Q: The target is a DUF3310 domain-containing protein from Mycolicibacter.

Target sequence: MSADMVNHPPHYGSHPSGIECIEITELCSFTLGNAIKYIWRAWDKGNLDEDLDKARWYLRRTAANGCASAPPFKAQQLLITAVTSDGNGRRAGLLSLIRIGRPLAASDLITDMIGNDR

Starting minibinder: MLTEEELEEIADEISDESDDAEEAMENVLEYAKENLSKNQGWILVALFYGYFRDEISPSDLISRLEDAYEQ

Folding the sequences together gives this model.
């Protein structure tokens, strides 16, 4: 592993927007931030269904703990930019549902994606 | 390329012009097929679904979206 991988692990610059996942998730509640993280990386890790299942759990937890509103405004702005340039429609769609404050809709859509991903 | 906010406006306009959720879904899917890449179509349809969640089945939505873009 090169010195660059120690300082810049290969997953940090992969999103087409140039936005790093942490820039969004650090502004969010713990459960919503984790949901975004698992969606963000799901298509990159080779364990798509497992990561989506984790995201779904955190989305449902977010709804259950009274966090029904959209992410904070700054996180929403970053999500708009990330979604607009995302080359992965399923990821973009799930992130859009999170941006508009619909975590249960995102969780339900994930349920139908698991085992049917393309 | 449309921004996510512009896609949200389109979803709202189509929904307002449609008589019910089923017609709105058909119109959104047709708009996406005729005007958008598959990736932007996913964004548009997801935004539409977020506002009509209780009236639309997710499996029906995914099936129709896949059909709209199949070869």
């Amino acid at each position: 592993m090169s010195a660059d991988m120690v300082n810049h692990p290969p997953h940090y610059g992969s999103h087409p927007s140039g936005i790093e996942c942490i820039e969004i998730t650090e502004l969010c509640s713990f459960t919503l931030g984790n949901a975004i993280k698992y969606i963000w990386r799901a298509w990159d890790k080779g364990n798509l269904d497992e990561d989506l299942d984790k995201a779904r759990w955190y989305l449902r937890r977010t709804a259950a703990n009274g966090c029904a509103s959209a992410p904070p405004f700054k996180a929403q702005q970053l999500l708009i930019t990330a979604v607009t340039s995302d080359g992965n429609g399923r990821r973009a769609g799930l992130l859009s549902l999170i941006r508009i404050g619909r975590p249960l809709a995102a969780s339900d859509l994930i349920t139908d994606m698991i085992g049917n991903d393309r | 390329m449309l921004t996510e906010e512009e896609l949200e406006e389109i979803a709202d306009e189509i929904s307002d012009e449609s008589d019910d959720a089923e017609e709105a879904m058909e119109n959104v899917l047709e708009y996406a097929k005729e005007n958008l890449s598959k990736n932007q179509g996913w964004i548009l349809v997801a935004l539409f679904y977020g506002y009509f969640r209780d009236e639309i089945s997710p499996s029906d939505l995914i099936s129709r979206l896949e059909d709209a873009y199949e070869q």

A: All structures and binding effects here are computed, with no experiment behind them.

Q: What happens with glutamine in place of the binder's Trp42, which lies against the target's Gly89, Arg90 and Met113, and phenylalanine in place of Ser59, which grazes the target's Asp112?

A: Predicted affinity decreases sharply. Gln42 keeps only Gly89, while Phe59 makes a backbone hydrogen bond with Asp112. Glutamine probably cannot cover the surface that the broad ring does.

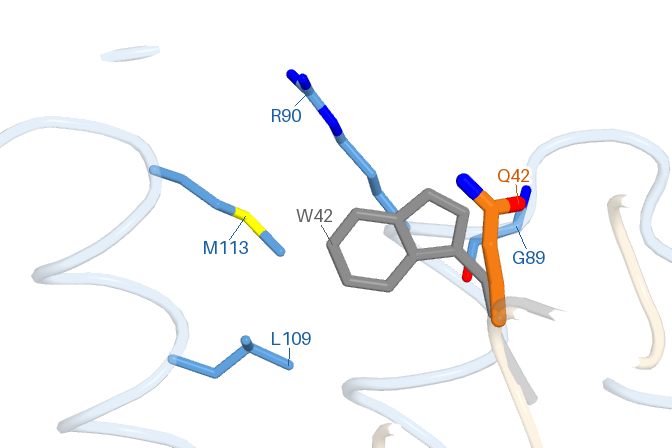
Glutamine in place of Trp42 near Gly89, Arg90 and Met113, with the old side chain gray, the new orange and the target blue. Here and below, any dashes link polar atoms that lie close in one sampled model; the text goes by what most predictions agree on, which may be fewer bonds.

Q: Take tryptophan in place of Met1, arginine in place of Glu4 and Glu5, and leucine in place of Asn39. On the target, Met1 touches Thr84, both glutamates touch Ile80, Glu4 pairs with Arg99, and Asn39 hydrogen-bonds to the Gly87 and Gly89 backbone.

A: The calculation strongly disfavors this mutant. Arg4 sits near the target's Arg99, suggesting repulsion; Arg5 loses contact, and Leu39 gives up the hydrogen bonds.

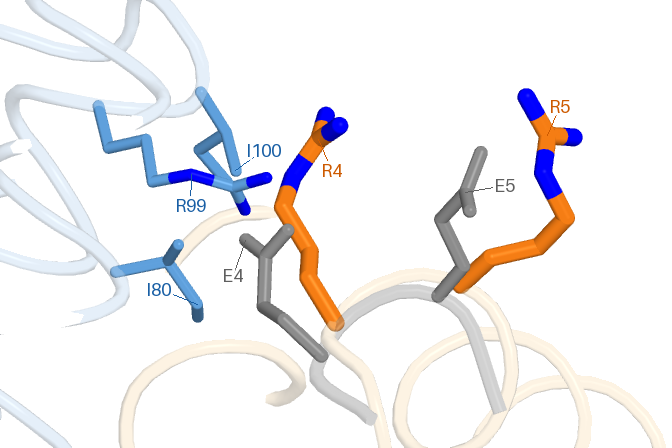
Arginines in place of Glu4 and Glu5, overlaid near Ile80 and Arg99.

Q: And alanine in place of Glu4, aspartate in place of Glu5, and phenylalanine in place of Leu47, which contacts the target's Ser96 and Ile100?

A: It ranks far worse. Phe47 keeps those partners and Asp5 picks up Arg99, but Ala4 retains only a backbone hydrogen bond to the target's Thr84. Losing Glu4's packing against Ile80, Val83 and Ser96 may be costly.

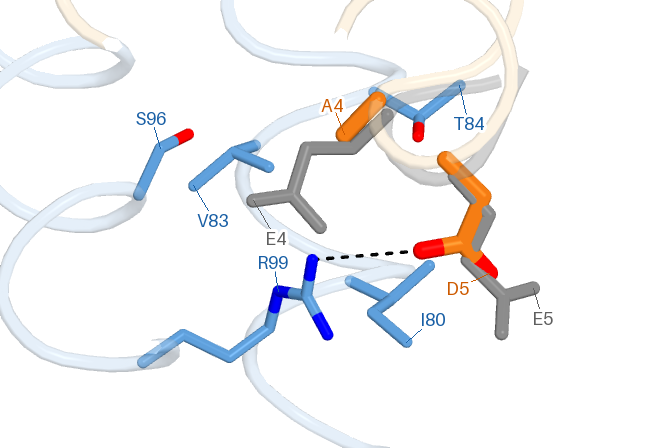
Alanine and aspartate in place of Glu4 and Glu5, near Ile80, Val83 and Arg99.

Q: What about leucine in place of both Met1 and Arg53? That loop arginine rests on the target's Leu104 and Ala105 and forms a salt bridge with Asp108.

A: Predicted binding is reduced. Leu1 still meets Thr84, but Leu53 keeps only Ala105, so the lost charge pair is a likely cause.

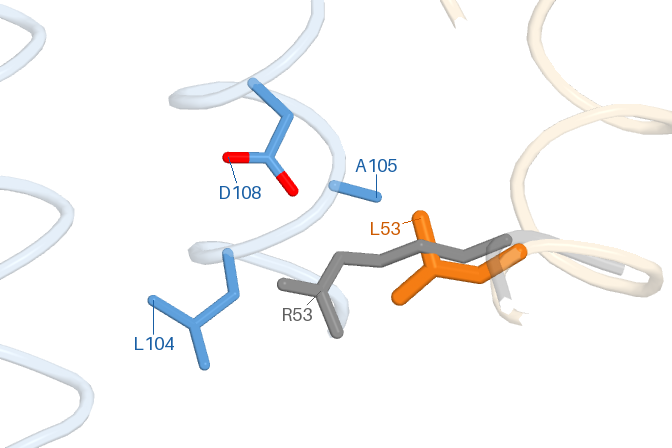
Leucine in place of Arg53, near Leu104, Ala105 and Asp108.

Q: Suppose leucine goes in place of Glu4 and Glu5, and valine in place of Ile43, which touches the target's Val83 and Ala92.

A: Predicted affinity increases, making this the baseline. Val43 keeps both partners, both leucines meet Ile80, and Leu4 also covers Val83 and Ser96. Nonpolar side chains plausibly suit this greasy patch enough to offset losing Glu4's salt bridge. The binder's Tyr49 also gains contacts with Asp108 and Leu109.

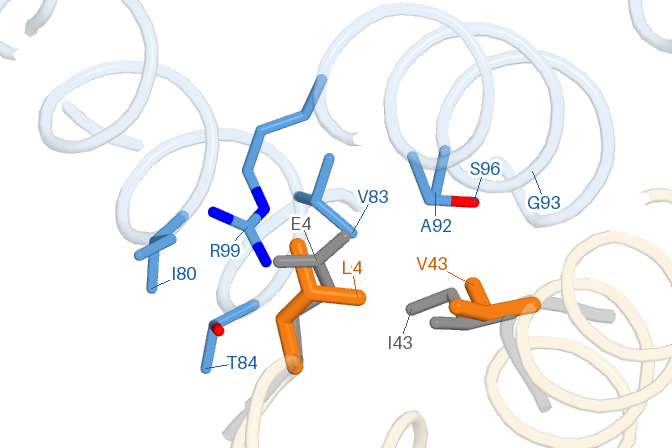
Leucine in place of Glu4 and valine in place of Ile43, near Ile80, Val83 and Ala92.

Q: Now arginine in place of Leu2, lysine in place of Leu5, glycine in place of Ala46 and phenylalanine in place of Leu47? The old residues touch the target's Thr84 (faintly), Ile80, Gly93 with Leu97, and Ser96, respectively.

A: A much weaker binder is expected, with no reliable placement on the target. Glycine may loosen the binder's third helix, but no single swap can be blamed.

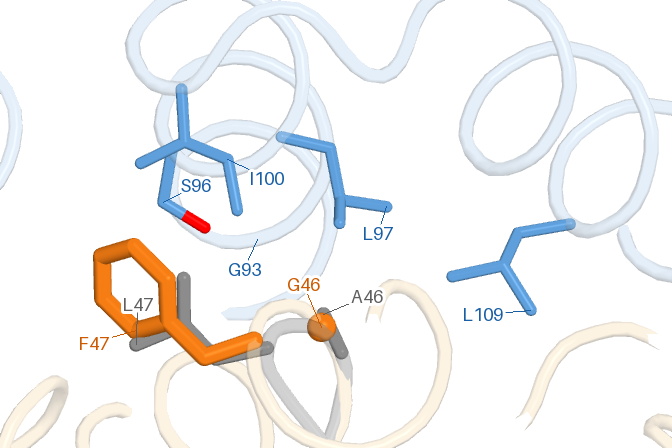
Glycine and phenylalanine in place of Ala46 and Leu47, overlaid near Gly93, Ser96 and Leu97.

Q: How about lysine in place of Asn39, asparagine in place of Trp42 and histidine in place of Leu47, changing the residues facing the target's Gly89, Arg90 and Ser96?

A: Predicted binding is greatly reduced, and the docking is uncertain. Stripping two hydrophobic side chains from one helix probably removes important packing.

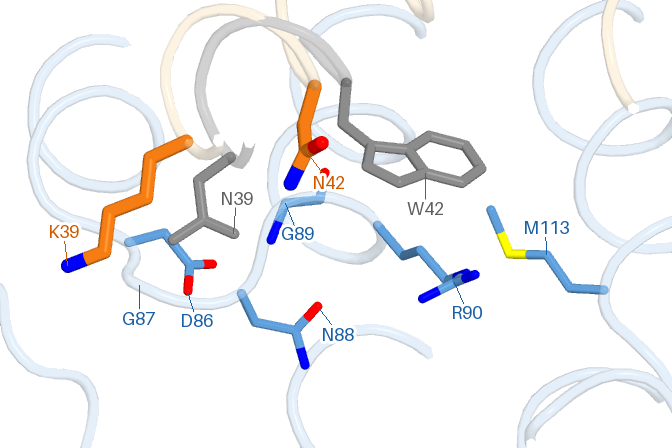
Lysine and asparagine in place of Asn39 and Trp42, overlaid near Gly89 and Arg90.

Q: Consider glycine in place of Leu2, methionine in place of Arg53, and serine in place of Ile62. These touch the target at Thr84, around Asp108, and at Asp112.

A: This ranks worse than the baseline. Gly2 loses contact and Ser62 hydrogen-bonds to Asp112. Met53 preserves the packing on Leu104 and Ala105 without the salt bridge, again suggesting that charge matters.

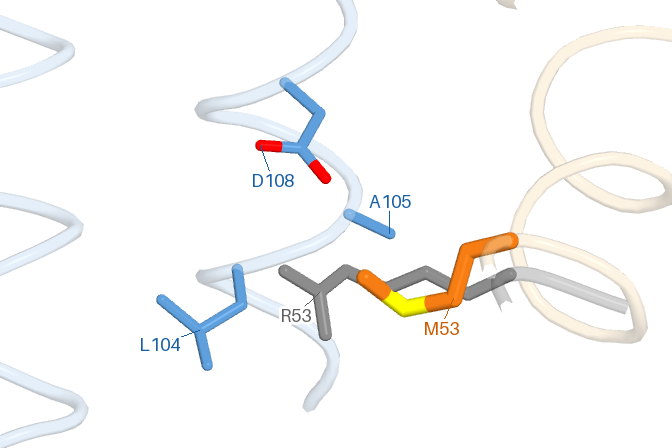
Methionine in place of Arg53, near Leu104, Ala105 and Asp108.

Q: Next come glutamine in place of Leu47, tryptophan in place of Gly50, tyrosine in place of Arg53 and aspartate in place of Glu66. The originals engage the target's Ser96, Arg102, Asp108 and Arg90, respectively.

A: The calculation disfavors them. Gln47 hydrogen-bonds to Ser96, Trp50 meets Ile100 and Arg102, and Asp66 keeps the Arg90 salt bridge. Tyr53 hydrogen-bonds to Asp108 while the binder's Tyr49 lets go of it, possibly a poor trade.

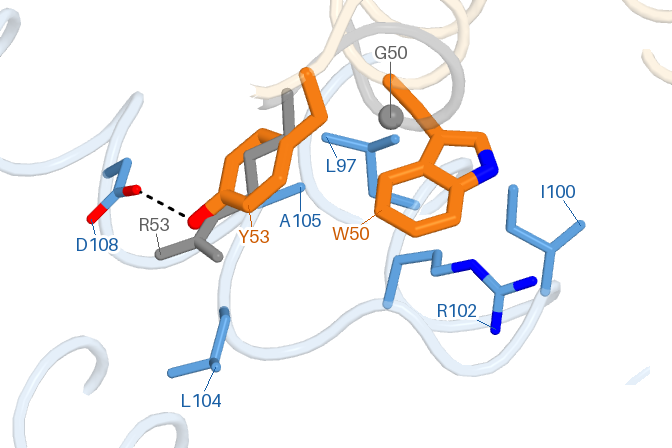
Tryptophan and tyrosine in place of Gly50 and Arg53, near Ile100, Arg102 and Asp108.

Q: What of aspartate in place of Asn39, by the target's Gly87 and Gly89, and valine in place of Ile62, by its Asp112?

A: Predicted binding is improved, and both swaps enter the baseline. Val62 keeps Asp112, while Asp39 hydrogen-bonds only to Gly89's backbone. A negative charge may suit the start of that target helix, though the contacts show no clear gain.

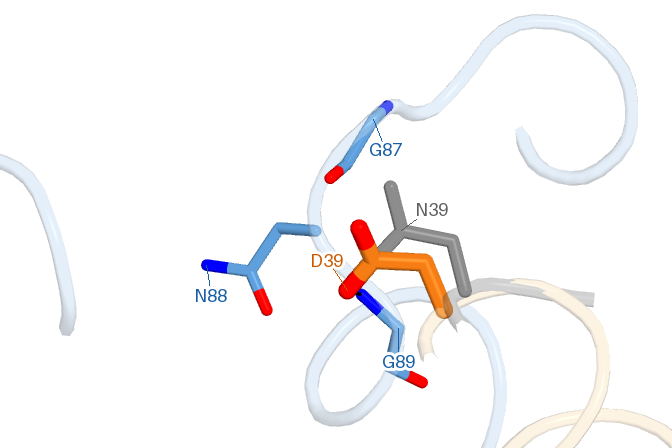
Aspartate in place of Asn39, near Gly87, Asn88 and Gly89.

Q: Try arginine in place of Tyr51, glutamate in place of Asp54, aspartate in place of Ser57, and isoleucine in place of Val62. Only Val62 steadily touches the target, at Asp112.

A: The mutant is expected to be a stronger binder and becomes the baseline. Restored Ile62 adds the target's Leu109, and the binder's Ser59 hydrogen-bonds to Asp112. The other three swaps make no steady contact but could act indirectly.

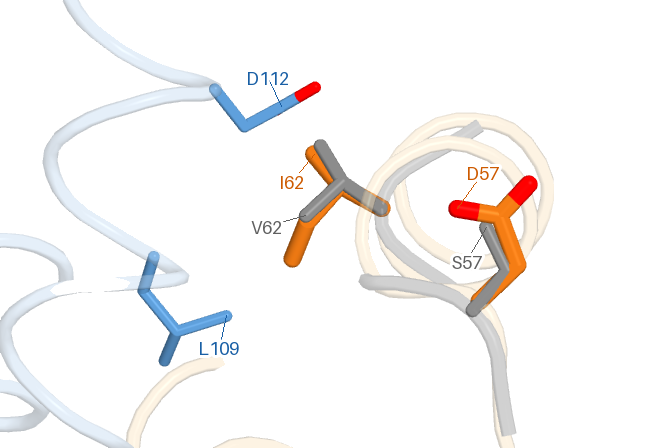
Aspartate and isoleucine in place of Ser57 and Val62, with Leu109 and Asp112.

Q: And alanine in place of Gly50, whose backbone hydrogen-bonds to the target's Arg102, with lysine in place of Glu66, the partner of Arg90?

A: Predicted binding is essentially unchanged, so the baseline stays. Ala50 rests against Arg102, and Lys66 only brushes the target's Asn116. The Arg90 salt bridge appears dispensable, unless alanine compensates.

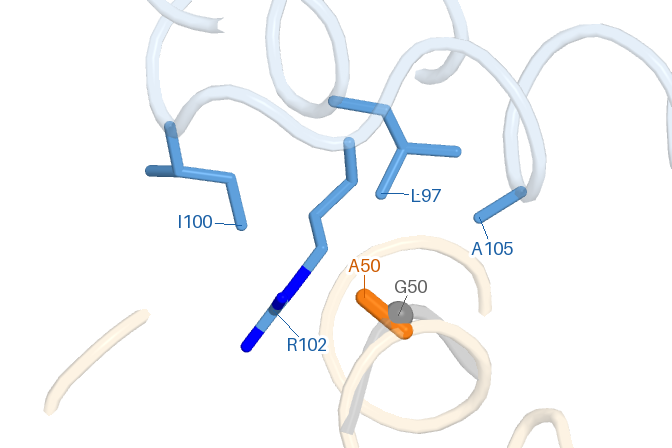
Alanine in place of Gly50, near Ile100 and Arg102.

Q: Take glycine in place of Leu4, isoleucine in place of Leu5, tryptophan in place of Tyr49 and leucine in place of Ile62. The first two cover the target's Ile80; the others touch Leu109, with Tyr49 also hydrogen-bonding to Asp108.

A: Predicted affinity decreases. Ile5 keeps Ile80 and Leu62 keeps Leu109, but Gly4 abandons the hydrophobic patch and Trp49 loses Asp108. Either loss could contribute.

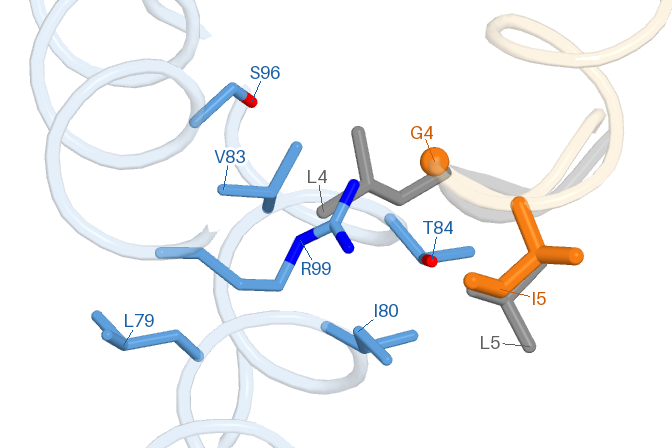
Glycine and isoleucine in place of Leu4 and Leu5, near Ile80, Val83 and Thr84.

Q: What about lysine in place of Leu4, phenylalanine in place of Trp42, glutamine in place of Ile62 and arginine in place of Glu66? These face the target's Val83, Met113, Leu109 and Arg90, respectively.

A: It ranks far worse, and no dependable binding arrangement emerges. Three hydrophobic contacts change while positive charges arrive near the target's arginines, so several causes are plausible.

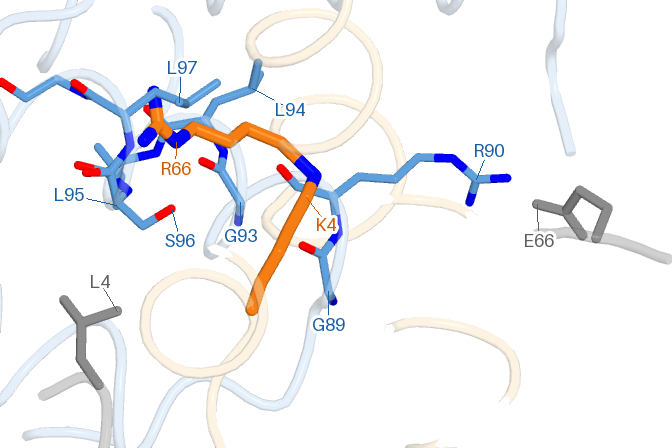
Lysine and arginine in place of Leu4 and Glu66, overlaid with Arg90 and Ser96.

Q: Suppose tyrosine goes in place of Glu8 and histidine in place of Arg53, the salt-bridge partners of the target's Arg99 and Asp108.

A: A large drop in affinity is predicted. Tyr8 merely skims Ile100, His53 hydrogen-bonds to Asp108, and the binder's first helix sheds contacts. Losing both charge pairs probably loosens the fit.

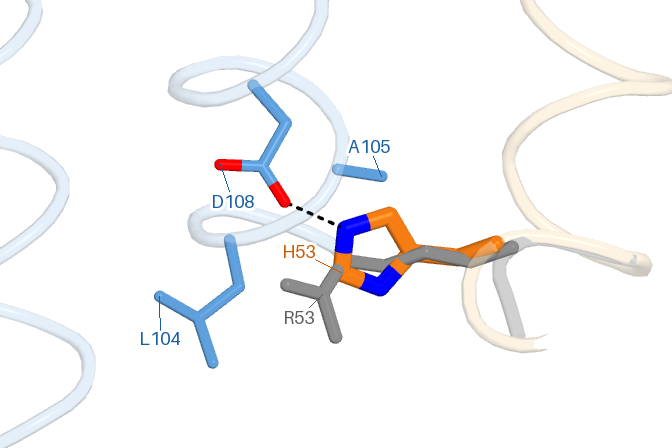
Histidine in place of Arg53, near Leu104, Ala105 and Asp108.

Q: How does asparagine in place of Pro58, which grazes the target's Leu109, fare with leucine in place of Ile62, which contacts Leu109 and Asp112?

A: The pair is heavily disfavored by the calculation. Asn58 barely reaches Asp112 and the binder's Ser59 loses its hydrogen bond, yet Leu62 adds Met113. The contacts hardly explain so large a change.

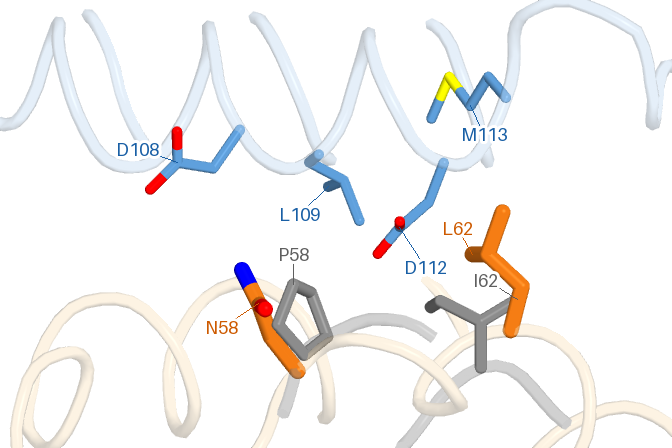
Asparagine and leucine in place of Pro58 and Ile62, near Leu109, Asp112 and Met113.

Q: Now aspartate in place of Ala46, phenylalanine in place of Leu47, leucine in place of Arg53 and methionine in place of Ile62? Their target partners include Gly93, Ser96, Asp108 and Leu109, respectively.

A: Predicted binding falls steeply, leaving the binder's position unresolved. Aspartate may be too large and polar for the snug spot against Gly93 and Leu97.

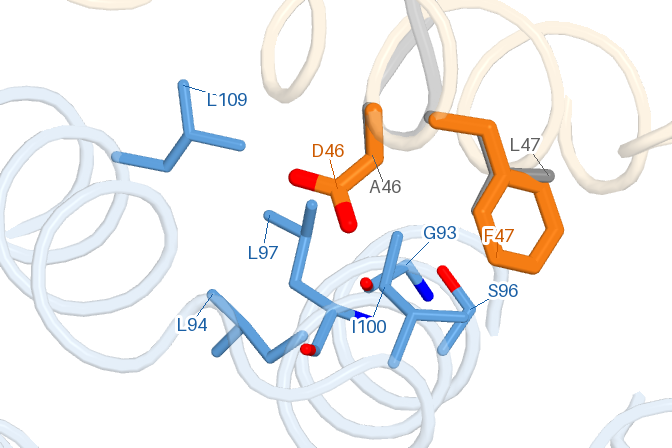
Aspartate and phenylalanine in place of Ala46 and Leu47, overlaid near Gly93, Ser96 and Leu97.

Q: And valine in place of Ala46, glutamine in place of Tyr49, asparagine in place of Gly50 and arginine in place of Glu66, which meet the target's Gly93, Asp108, Arg102 and Arg90?

A: This is expected to be a far weaker binder, again without a trustworthy complex. Even valine may crowd Gly93, although losing the tyrosine ring could matter as much.

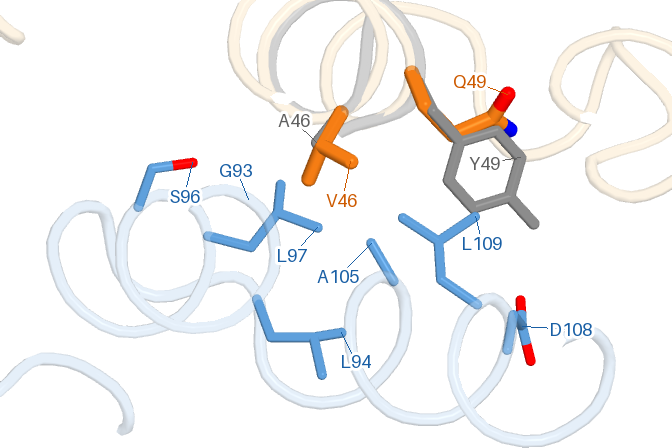
Valine and glutamine in place of Ala46 and Tyr49, overlaid near Gly93, Leu97 and Asp108.

Q: What about histidine in place of Ala11, which has no steady target contact, and valine in place of Pro58, which just brushes the target's Leu109?

A: It ranks better and becomes the baseline. His11 makes no steady contact either, while Val58 settles against Asp108 and Leu109. That added packing is the likelier explanation, though the swaps come together.

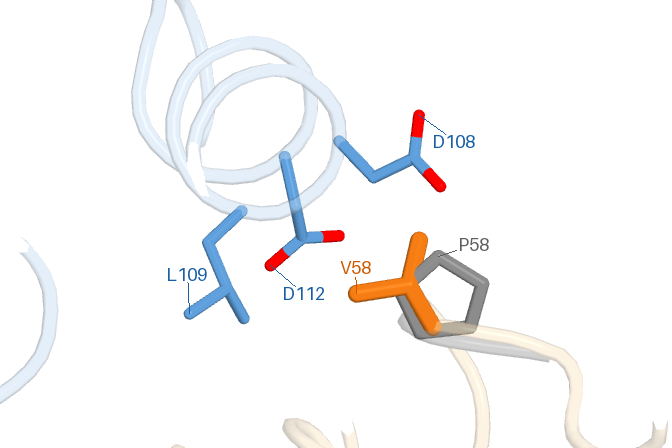
Valine in place of Pro58, near Asp108, Leu109 and Asp112.

Q: Which design is best overall?

A: That last mutant, which ranks far better than the start and has a confidently predicted interface: MLTLLELEEIHDEISDESDDAEEAMENVLEYAKENLSKDQGWVLVALFYGRFREEIDVSDLISRLEDAYEQ

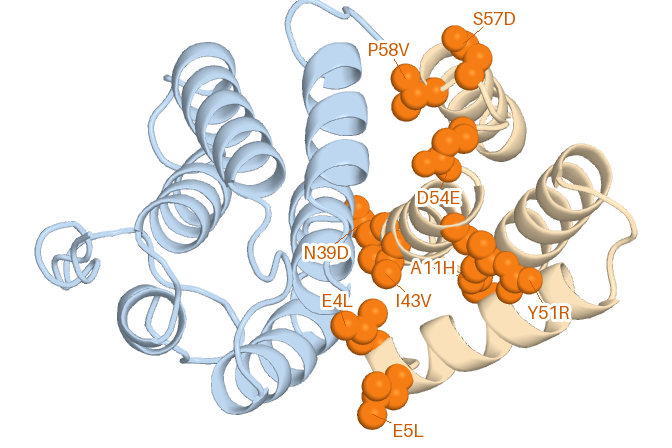
The final complex, with the target pale blue, the binder pale orange and changed side chains as orange spheres.

Q: What does this target want from a binder?

A: The predictions favor hydrophobic packing bordered by charge pairs. That means leucines at binder positions 4 and 5 against the target's Ile80, Trp42 over its Gly89 and Met113, Val43 by its Ala92, and small Ala46 against its Gly93. Tyr49, Val58 and Ile62 gather around the target's Leu109. The binder's Glu8 and Arg53 pair with Arg99 and Asp108, and Asp39 meets the Gly89 backbone, while Glu66 seems more negotiable.

They argue against positive or tiny side chains at position 4, and against replacing the binder's Trp42, Ala46, Leu47, Tyr49 or Arg53. Every mutant combines swaps, so each preference remains an inference.